# Substitutions in a minibinder against a BLUF blue-light sensor

The starting design is an 85-residue helical minibinder directed at a BLUF protein (sensor of blue light using FAD) from Ectothiorhodospiraceae. All structures are modeled, so every effect on binding is a prediction rather than a measurement.

Target: MIYQLVYISEYTGTDSKKDLQDILTQSRRLNPQSGITGMLLFIQDSFIQVLEGEREHVQQTYARIAKDPRHGRLDMLLEHDVPKRLFPDWSMAWMPVTESELCTLAHIDQCDFETLSRLDSNIIGSMLLTFAETQSEIARSSKEA

Starting design: SLEEEVDFLIEEYKKVRGERKFDRLFMKFLNFWMAYKQYVAARENPGYADGAYSEEELEAARRLTEERGRELLKEIEKEKRRRRQ

Modelled complex:
């Protein structure tokens, strides 16, 4: 079984472009060392992250992130055990999403931390599954060219 | 442009979307939107998938966006017809 954790955190840094790149670089270096895969969304001033792997390693990584000064409040949106990874090939995938797009998809008026922390977990789950399916289709379709 | 076509479809979707989640229209929009976001992310952000998409993969993502866009448009038009009844 693979432990999967989805959480939201406030971004409290001052240079979001640089901090995002630094977070991605760090995750892509450290996550393979602990057998962690995942995905990152950055929306307005919030991160939504997926971590998956061995439970103790995911929990240690979550605890490290909770101490990072670029993260403010953290809320766990979803945790469970799954039979296999959703992101087996990504030490940390990243997807750019605008506030307007997520608000449209989720039927919400604002993408602030409070609203996102109460987001229907089925919305998050559908986004994750659709991401993985779409990547597989792109890979398959690229071979047919 | 693809960006103009995507913007058009997003606005058309907003006009016909209901309050129900996870219906057929919602899932077609999510499929379309996810293909487009993966195309944009791969094109504009090296390391999106721990490496750049190949040219073949970028072309496949563009084609998939267009294909799912046509599927979404069909579903939008069905909803418009349903509402006129």
């Amino acid at each position: 079984m693979i432990y999967q954790l989805v959480y939201i955190s406030e971004y409290t840094g001052t240079d979001s472009k640089k901090d995002l790149q630094d977070i991605l670089t760090q995750s892509r270096r450290l996550n393979p060392q602990s057998g962690i895969t995942g995905m990152l969304l950055f929306i307005q001033d919030s991160f939504i992250q997926v971590l998956e792997g061995e439970r103790e390693h995911v929990q240690q990584t979550y605890a490290r992130i909770a101490k990072d000064p670029r993260h403010g409040r953290l809320d766990m949106l979803l945790e469970h055990d799954v039979p296999k990874r959703l992101f087996p090939d990504w030490s940390m995938a990243w997807m750019p999403v605008t506030e307007s797009e997520l608000c449209t998809l989720a039927h919400i008026d604002q993408c602030d931390f409070e609203t996102l922390s109460r987001l229907d977990s089925n919305i998050i789950g559908s986004m994750l599954l659709t991401f993985a399916e779409t990547q597989s289709e792109i890979a398959r379709s690229s071979k047919e060219a | 442009s693809l960006e103009e076509e995507v913007d058009f479809l997003i606005e058309e979707y907003k006009k016909v979307r209901g309050e129900r989640k996870f219906d057929r229209l919602f899932m077609k929009f999510l499929n379309f939107w996810m293909a487009y976001k993966q195309y944009v992310a791969a094109r504009e952000n090296p390391g999106y998938a721990d490496g750049a998409y190949s040219e073949e993969e970028l072309e496949a993502a563009r084609r998939l966006t267009e294909e799912r866009g046509r599927e979404l448009l069909k579903e939008i038009e069905k909803e418009k017809r349903r509402r006129r009844q």

The binder's second helix lays Phe26, Phe29, Leu30, Trp33 and Met34 across a largely nonpolar target surface that includes Met95, Leu105, Met127 and Phe131. The following loop reaches target Arg28, Trp90, Ser91 and Trp94. On the flanks, helix 1 meets target Thr104, and helix 3 follows the target from Thr134 to Ser142.

## 1. Q38F

Q38F is predicted to be neutral. In helix 2, binder Gln38 hydrogen-bonds to the backbone of target Phe131. Phenylalanine gives up that bond while touching the same neighbors, so nonpolar contact may just offset the loss. The starting design remains the current lead.

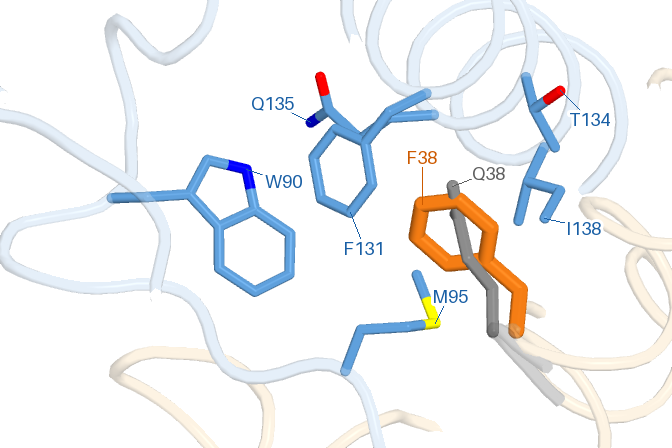
Q38F near target Phe131, Gln135 and Ile138, with the old side chain gray, the new one orange and target residues blue. Here and below, any dashes link polar atoms that lie close in one sampled model; the text counts only contacts that most of the models share.

## 2. F22I+N45E+L64P

F22I+N45E+L64P gives a large predicted loss. Binder positions 22 and 45 keep their partners, but Pro64 only grazes target Glu137, and binder Asp50 loses its salt bridge to target Arg28. Proline may distort helix 3, although its effect is not isolated.

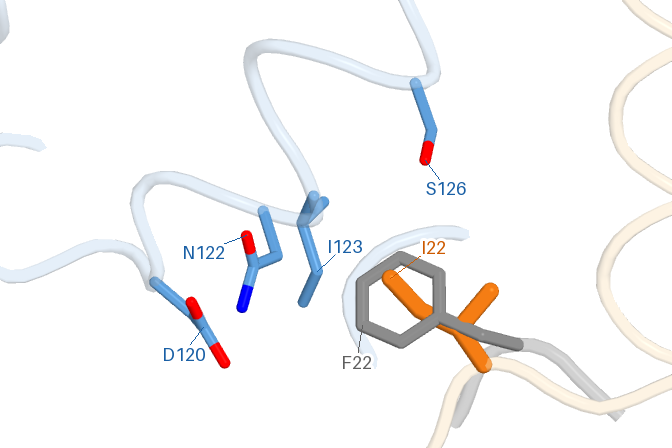
F22I beside target Asn122 and Ile123.

## 3. D50E

D50E comes out level in the prediction and is not kept. The longer loop acid retains the salt bridge to target Arg28 and adds a hydrogen bond to the backbone of target Met92, while binder Trp33 loses target Met127. Either carboxylate seems to suit this polar site.

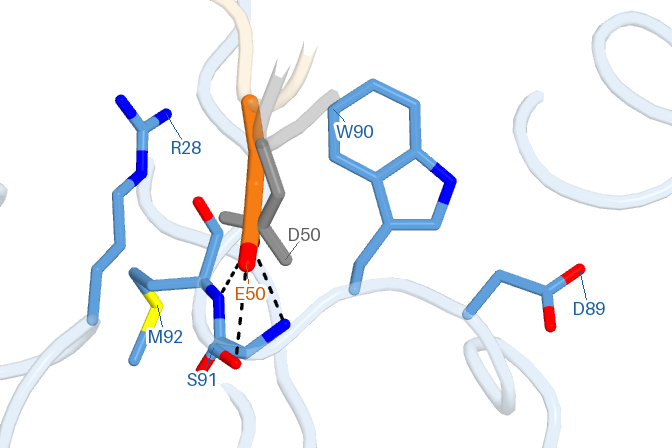
D50E with target Arg28, Ser91 and Met92.

## 4. N31D+M34A+Y48F

N31D+M34A+Y48F brings a predicted gain and becomes the current lead. Where binder Tyr48 touched only target Trp94, Phe48 also reaches target Trp90 and Met95, and its backbone hydrogen-bonds to target Arg28 and Trp94. In helix 2, Ala34 covers less surface than methionine, and position 31 stays peripheral. Removing the hydroxyl may let the loop settle closer, but the three substitutions share the result.

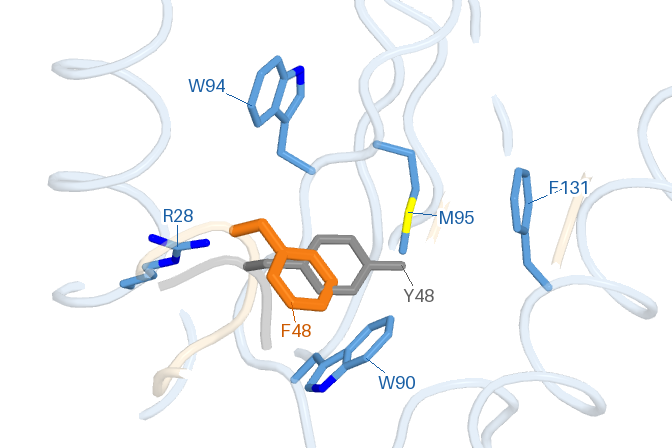
Y48F among target Arg28, Trp90, Trp94 and Met95.

## 5. A35N

A35N is predicted to be deleterious. The larger helix 2 side chain rests against target Thr134, which loses its hydrogen bond from binder Arg68. Asparagine may crowd a more useful interaction.

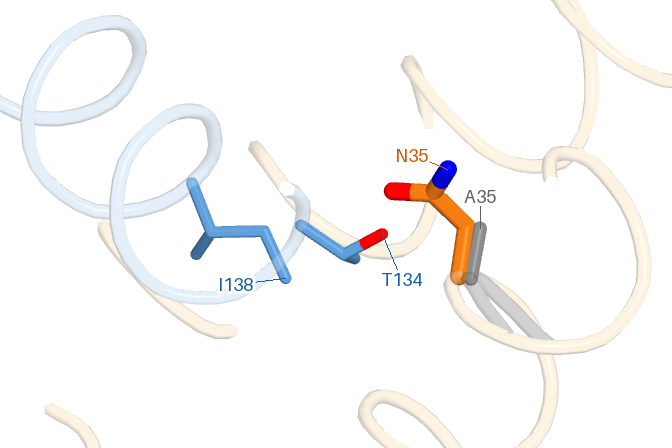
A35N near target Thr134 and Ile138.

## 6. R17P

R17P comes out behind in the prediction. In the binder's first loop, Arg17 hydrogen-bonds to the backbone of target Thr104 and lies against target His107. Proline cannot donate that bond and scarcely reaches the histidine, which plausibly explains the loss.

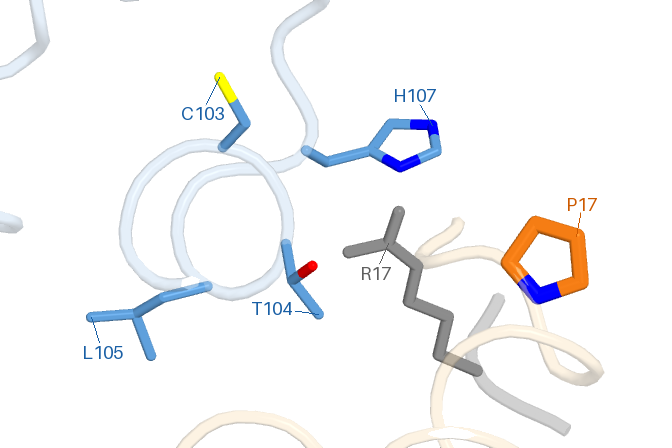
R17P beside target Thr104 and His107.

## 7. K14Y+F22L+L30V

A large predicted loss follows from K14Y+F22L+L30V. Binder Tyr14 adds a hydrogen bond to target Thr104, but Leu22 lets go of target Asn122, and Val30 loses target Leu105, Ser126 and Met127. Valine is probably too short for this hydrophobic patch, though the other substitutions may contribute.

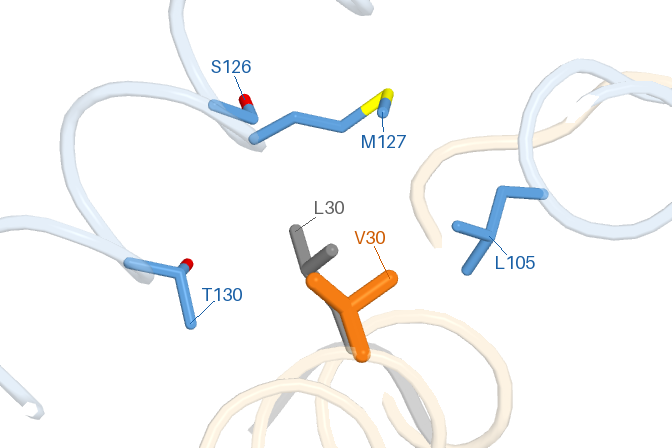
L30V facing target Leu105, Ser126, Met127 and Thr130.

## 8. F26T+A34Y+K37Q

F26T+A34Y+K37Q falls far behind in the prediction. The variant cannot be placed reliably on the target, so its contacts are unknown. Helix 2 gives up the ring that met target Leu105 and the charge that paired with target Glu101, while gaining bulk where alanine faced target Phe131. Any of these could be responsible.

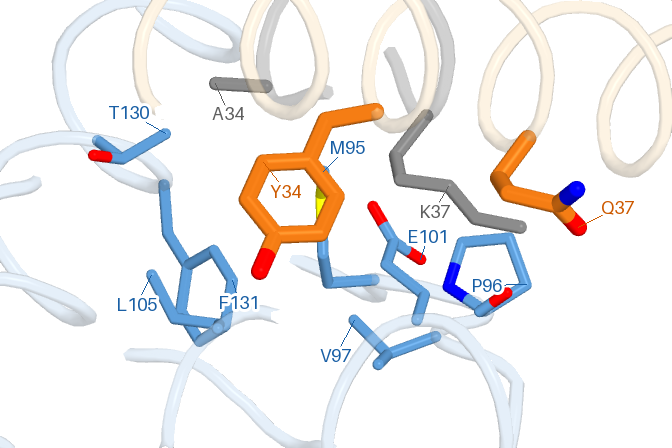
A34Y+K37Q with target Pro96, Glu101, Thr130 and Phe131.

## 9. F22N+E44T+F48Y

F22N+E44T+F48Y is a predicted loss. Binder Asn22 leaves target Asn122 and Ile123, and position 44 has no lasting contact before or after. Binder Tyr48 picks up target Leu24 but loses target Trp90, Met95 and both backbone hydrogen bonds. This fits a preference for phenylalanine at both 22 and 48, without separating them.

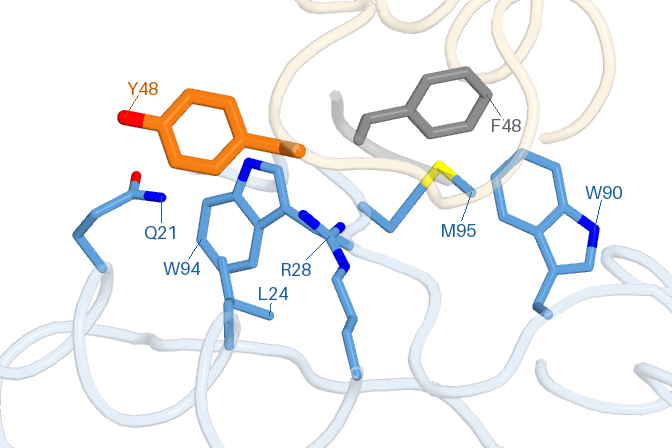
F48Y among target Leu24, Trp90, Trp94 and Met95.

## 10. F22Y+A61K+R68M

F22Y+A61K+R68M is predicted to be strongly deleterious. No trustworthy bound arrangement emerges to explain why. In the current lead, binder Ala61 sits against target Ile138, where lysine may not fit, and binder Arg68 makes polar bonds to target Thr134 and Glu137 that methionine cannot reproduce.

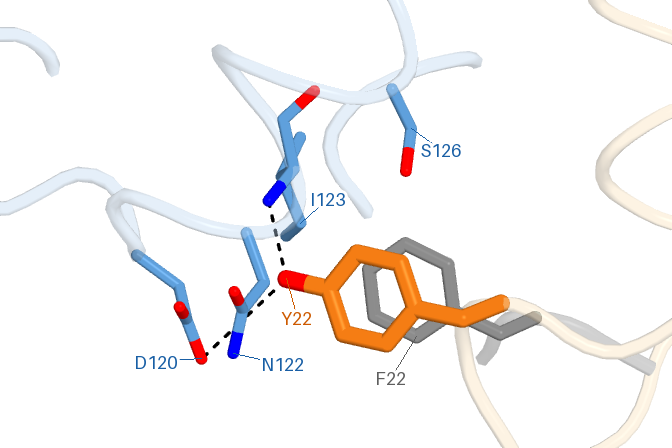
F22Y near target Asn122 and Ile123.

## 11. K37R

K37R is neutral in the prediction and is not carried forward. Like lysine, arginine at this helix 2 position pairs with target Glu101 and hydrogen-bonds to the backbone of target Pro96. Added contact with target Met95 and Val97 brings no evident benefit.

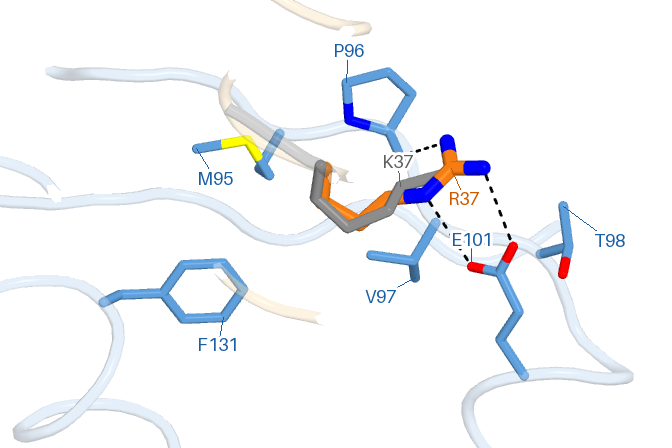
K37R with target Met95, Pro96, Val97 and Glu101.

## 12. L30F+D31L+E57N

For L30F+D31L+E57N, the predicted loss is large. Binder Phe30 keeps leucine's partners, Leu31 stays marginal, and Asn57 hydrogen-bonds to target Ser142. Binder Phe22, Ala34 and Lys37 each shed some packing, perhaps because the ring displaces helix 2, but the contacts do not clearly explain so large a drop.

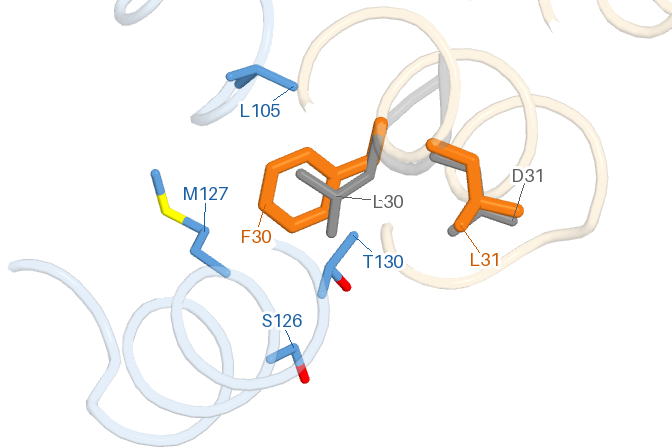
L30F+D31L opposite target Leu105, Met127 and Thr130.

## 13. G47D

G47D comes out ahead in the prediction and joins the current lead. This loop residue keeps its backbone hydrogen bond to target Arg28 and adds one to target Trp94, although binder Ala41 and Phe48 lose some packing. The acid forms no salt bridge, so the benefit may come from restraining a flexible glycine position.

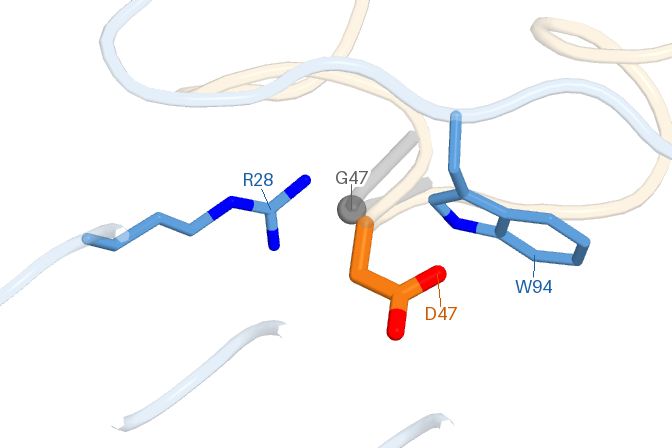
G47D beside target Arg28 and Trp94.

## 14. E19Q+D50Y+E57M

E19Q+D50Y+E57M is predicted to be deleterious. Contacts at binder positions 19 and 57 are unchanged, but Tyr50 loses the salt bridge to target Arg28 and the hydrogen bonds to target Ser91 and Met92. Binder residues 47 to 49 also lose backbone bonds, suggesting that the acid anchors the loop.

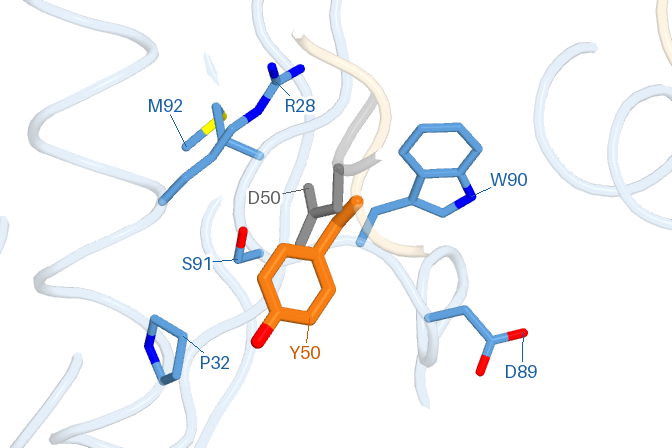
D50Y near target Arg28, Trp90, Ser91 and Met92.

## 15. E56F

E56F produces a predicted loss. Both side chains touch target Ser142 from helix 3, so the contacts offer no explanation. A nonpolar ring may be poorly suited to this edge of the interface.

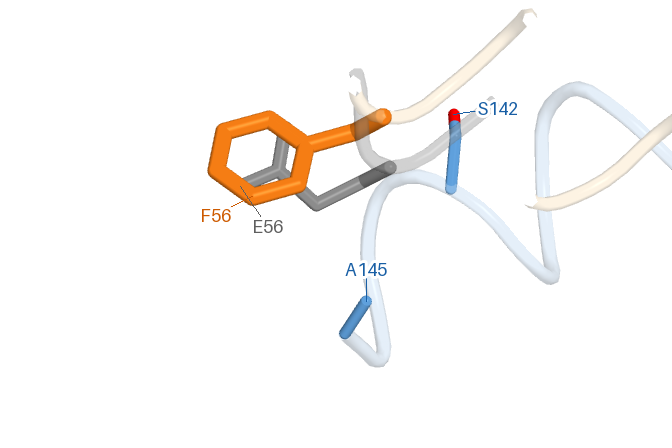
E56F beside target Ser142 and Ala145.

## 16. L30I+E57D+R63D

The prediction puts L30I+E57D+R63D behind the current lead. Binder Ile30 keeps the same partners and Asp57 hydrogen-bonds to target Ser142, but Asp63 loses arginine's bond to target Ser141. The salt bridge with target Arg28 also shifts from binder Asp50 to Asp47 as the loop loses backbone bonds. No single cause is isolated.

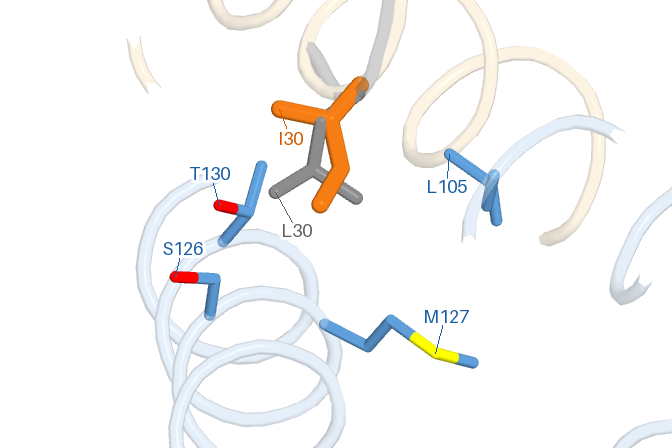
L30I facing target Leu105, Ser126, Met127 and Thr130.

## 17. W33N

W33N is deleterious in the prediction. Binder Trp33 spans target Val97, Glu101, Leu105, Met127 and Phe131 from helix 2, whereas asparagine hardly reaches the surface. A small polar amide presumably leaves this mostly hydrophobic patch uncovered.

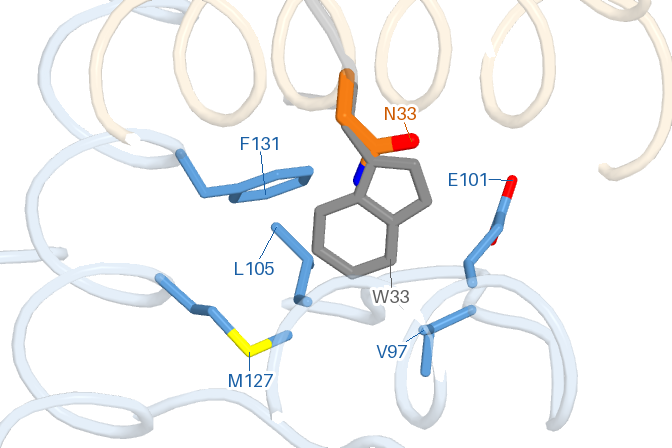
W33N among target Val97, Glu101, Leu105, Met127 and Phe131.

## 18. Q38F

Q38F is now predicted to be beneficial and is kept. The ring again sacrifices glutamine's hydrogen bond, but here it adds packing against target Met39, Trp90 and Phe131. Binder Tyr53 regains a hydrogen bond to target Gln135, while binder Asp50 loses its salt bridge. In variant 1, the same ring did not reach target Met39, Trp90 or Met95. M34A, one helical turn away, may have made room, though the other retained substitutions could also matter.

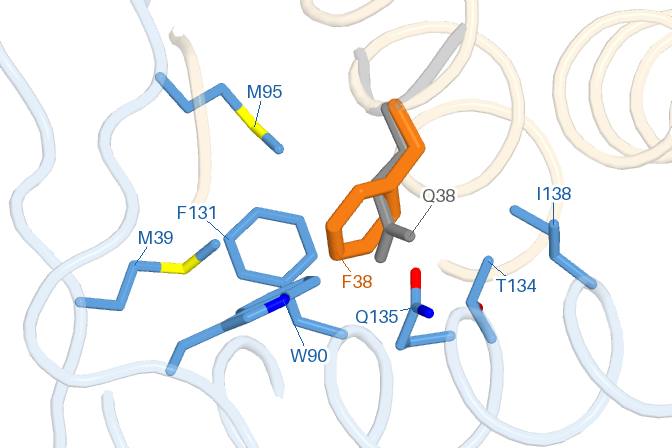
Q38F among target Met39, Trp90, Met95 and Phe131.

## The final design

The best design carries N31D+M34A+Q38F+G47D+Y48F. It shows a large predicted gain over the start, and its interface is modeled with confidence.

Final design: SLEEEVDFLIEEYKKVRGERKFDRLFMKFLDFWAAYKFYVAARENPDFADGAYSEEELEAARRLTEERGRELLKEIEKEKRRRRQ

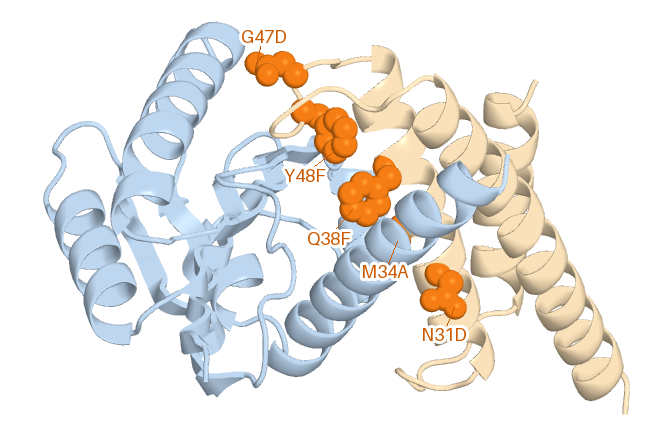
The final complex, with the target pale blue, the binder pale orange and side chains that differ from the start as orange spheres.

## What this target wants from a binder

The predictions favor a hydrophobic face on binder helix 2, with Leu30, Trp33 and Phe38 covering the target surface around Met95, Leu105, Met127 and Phe131. Small residues appear to suit binder positions 34 and 35, and Phe38 helps only in the later background, which includes Ala34. Either lysine or arginine at binder position 37 serves to pair with target Glu101.

In the following loop, the favored combination is binder Asp47 and Phe48 beside target Arg28 and Trp94, plus an acid at position 50 bonding to target Ser91 and Met92. On the flanks, the predictions support keeping binder Arg17 and Glu56 and, less directly, Phe22 and Arg68.

Changes to avoid in the binder are proline at 17, asparagine at 33 or 35, and phenylalanine at 56. Proline in helix 3 and replacing Phe22, Leu30 or the acid at 50 also accompany predicted losses, although that evidence comes only from combined substitutions.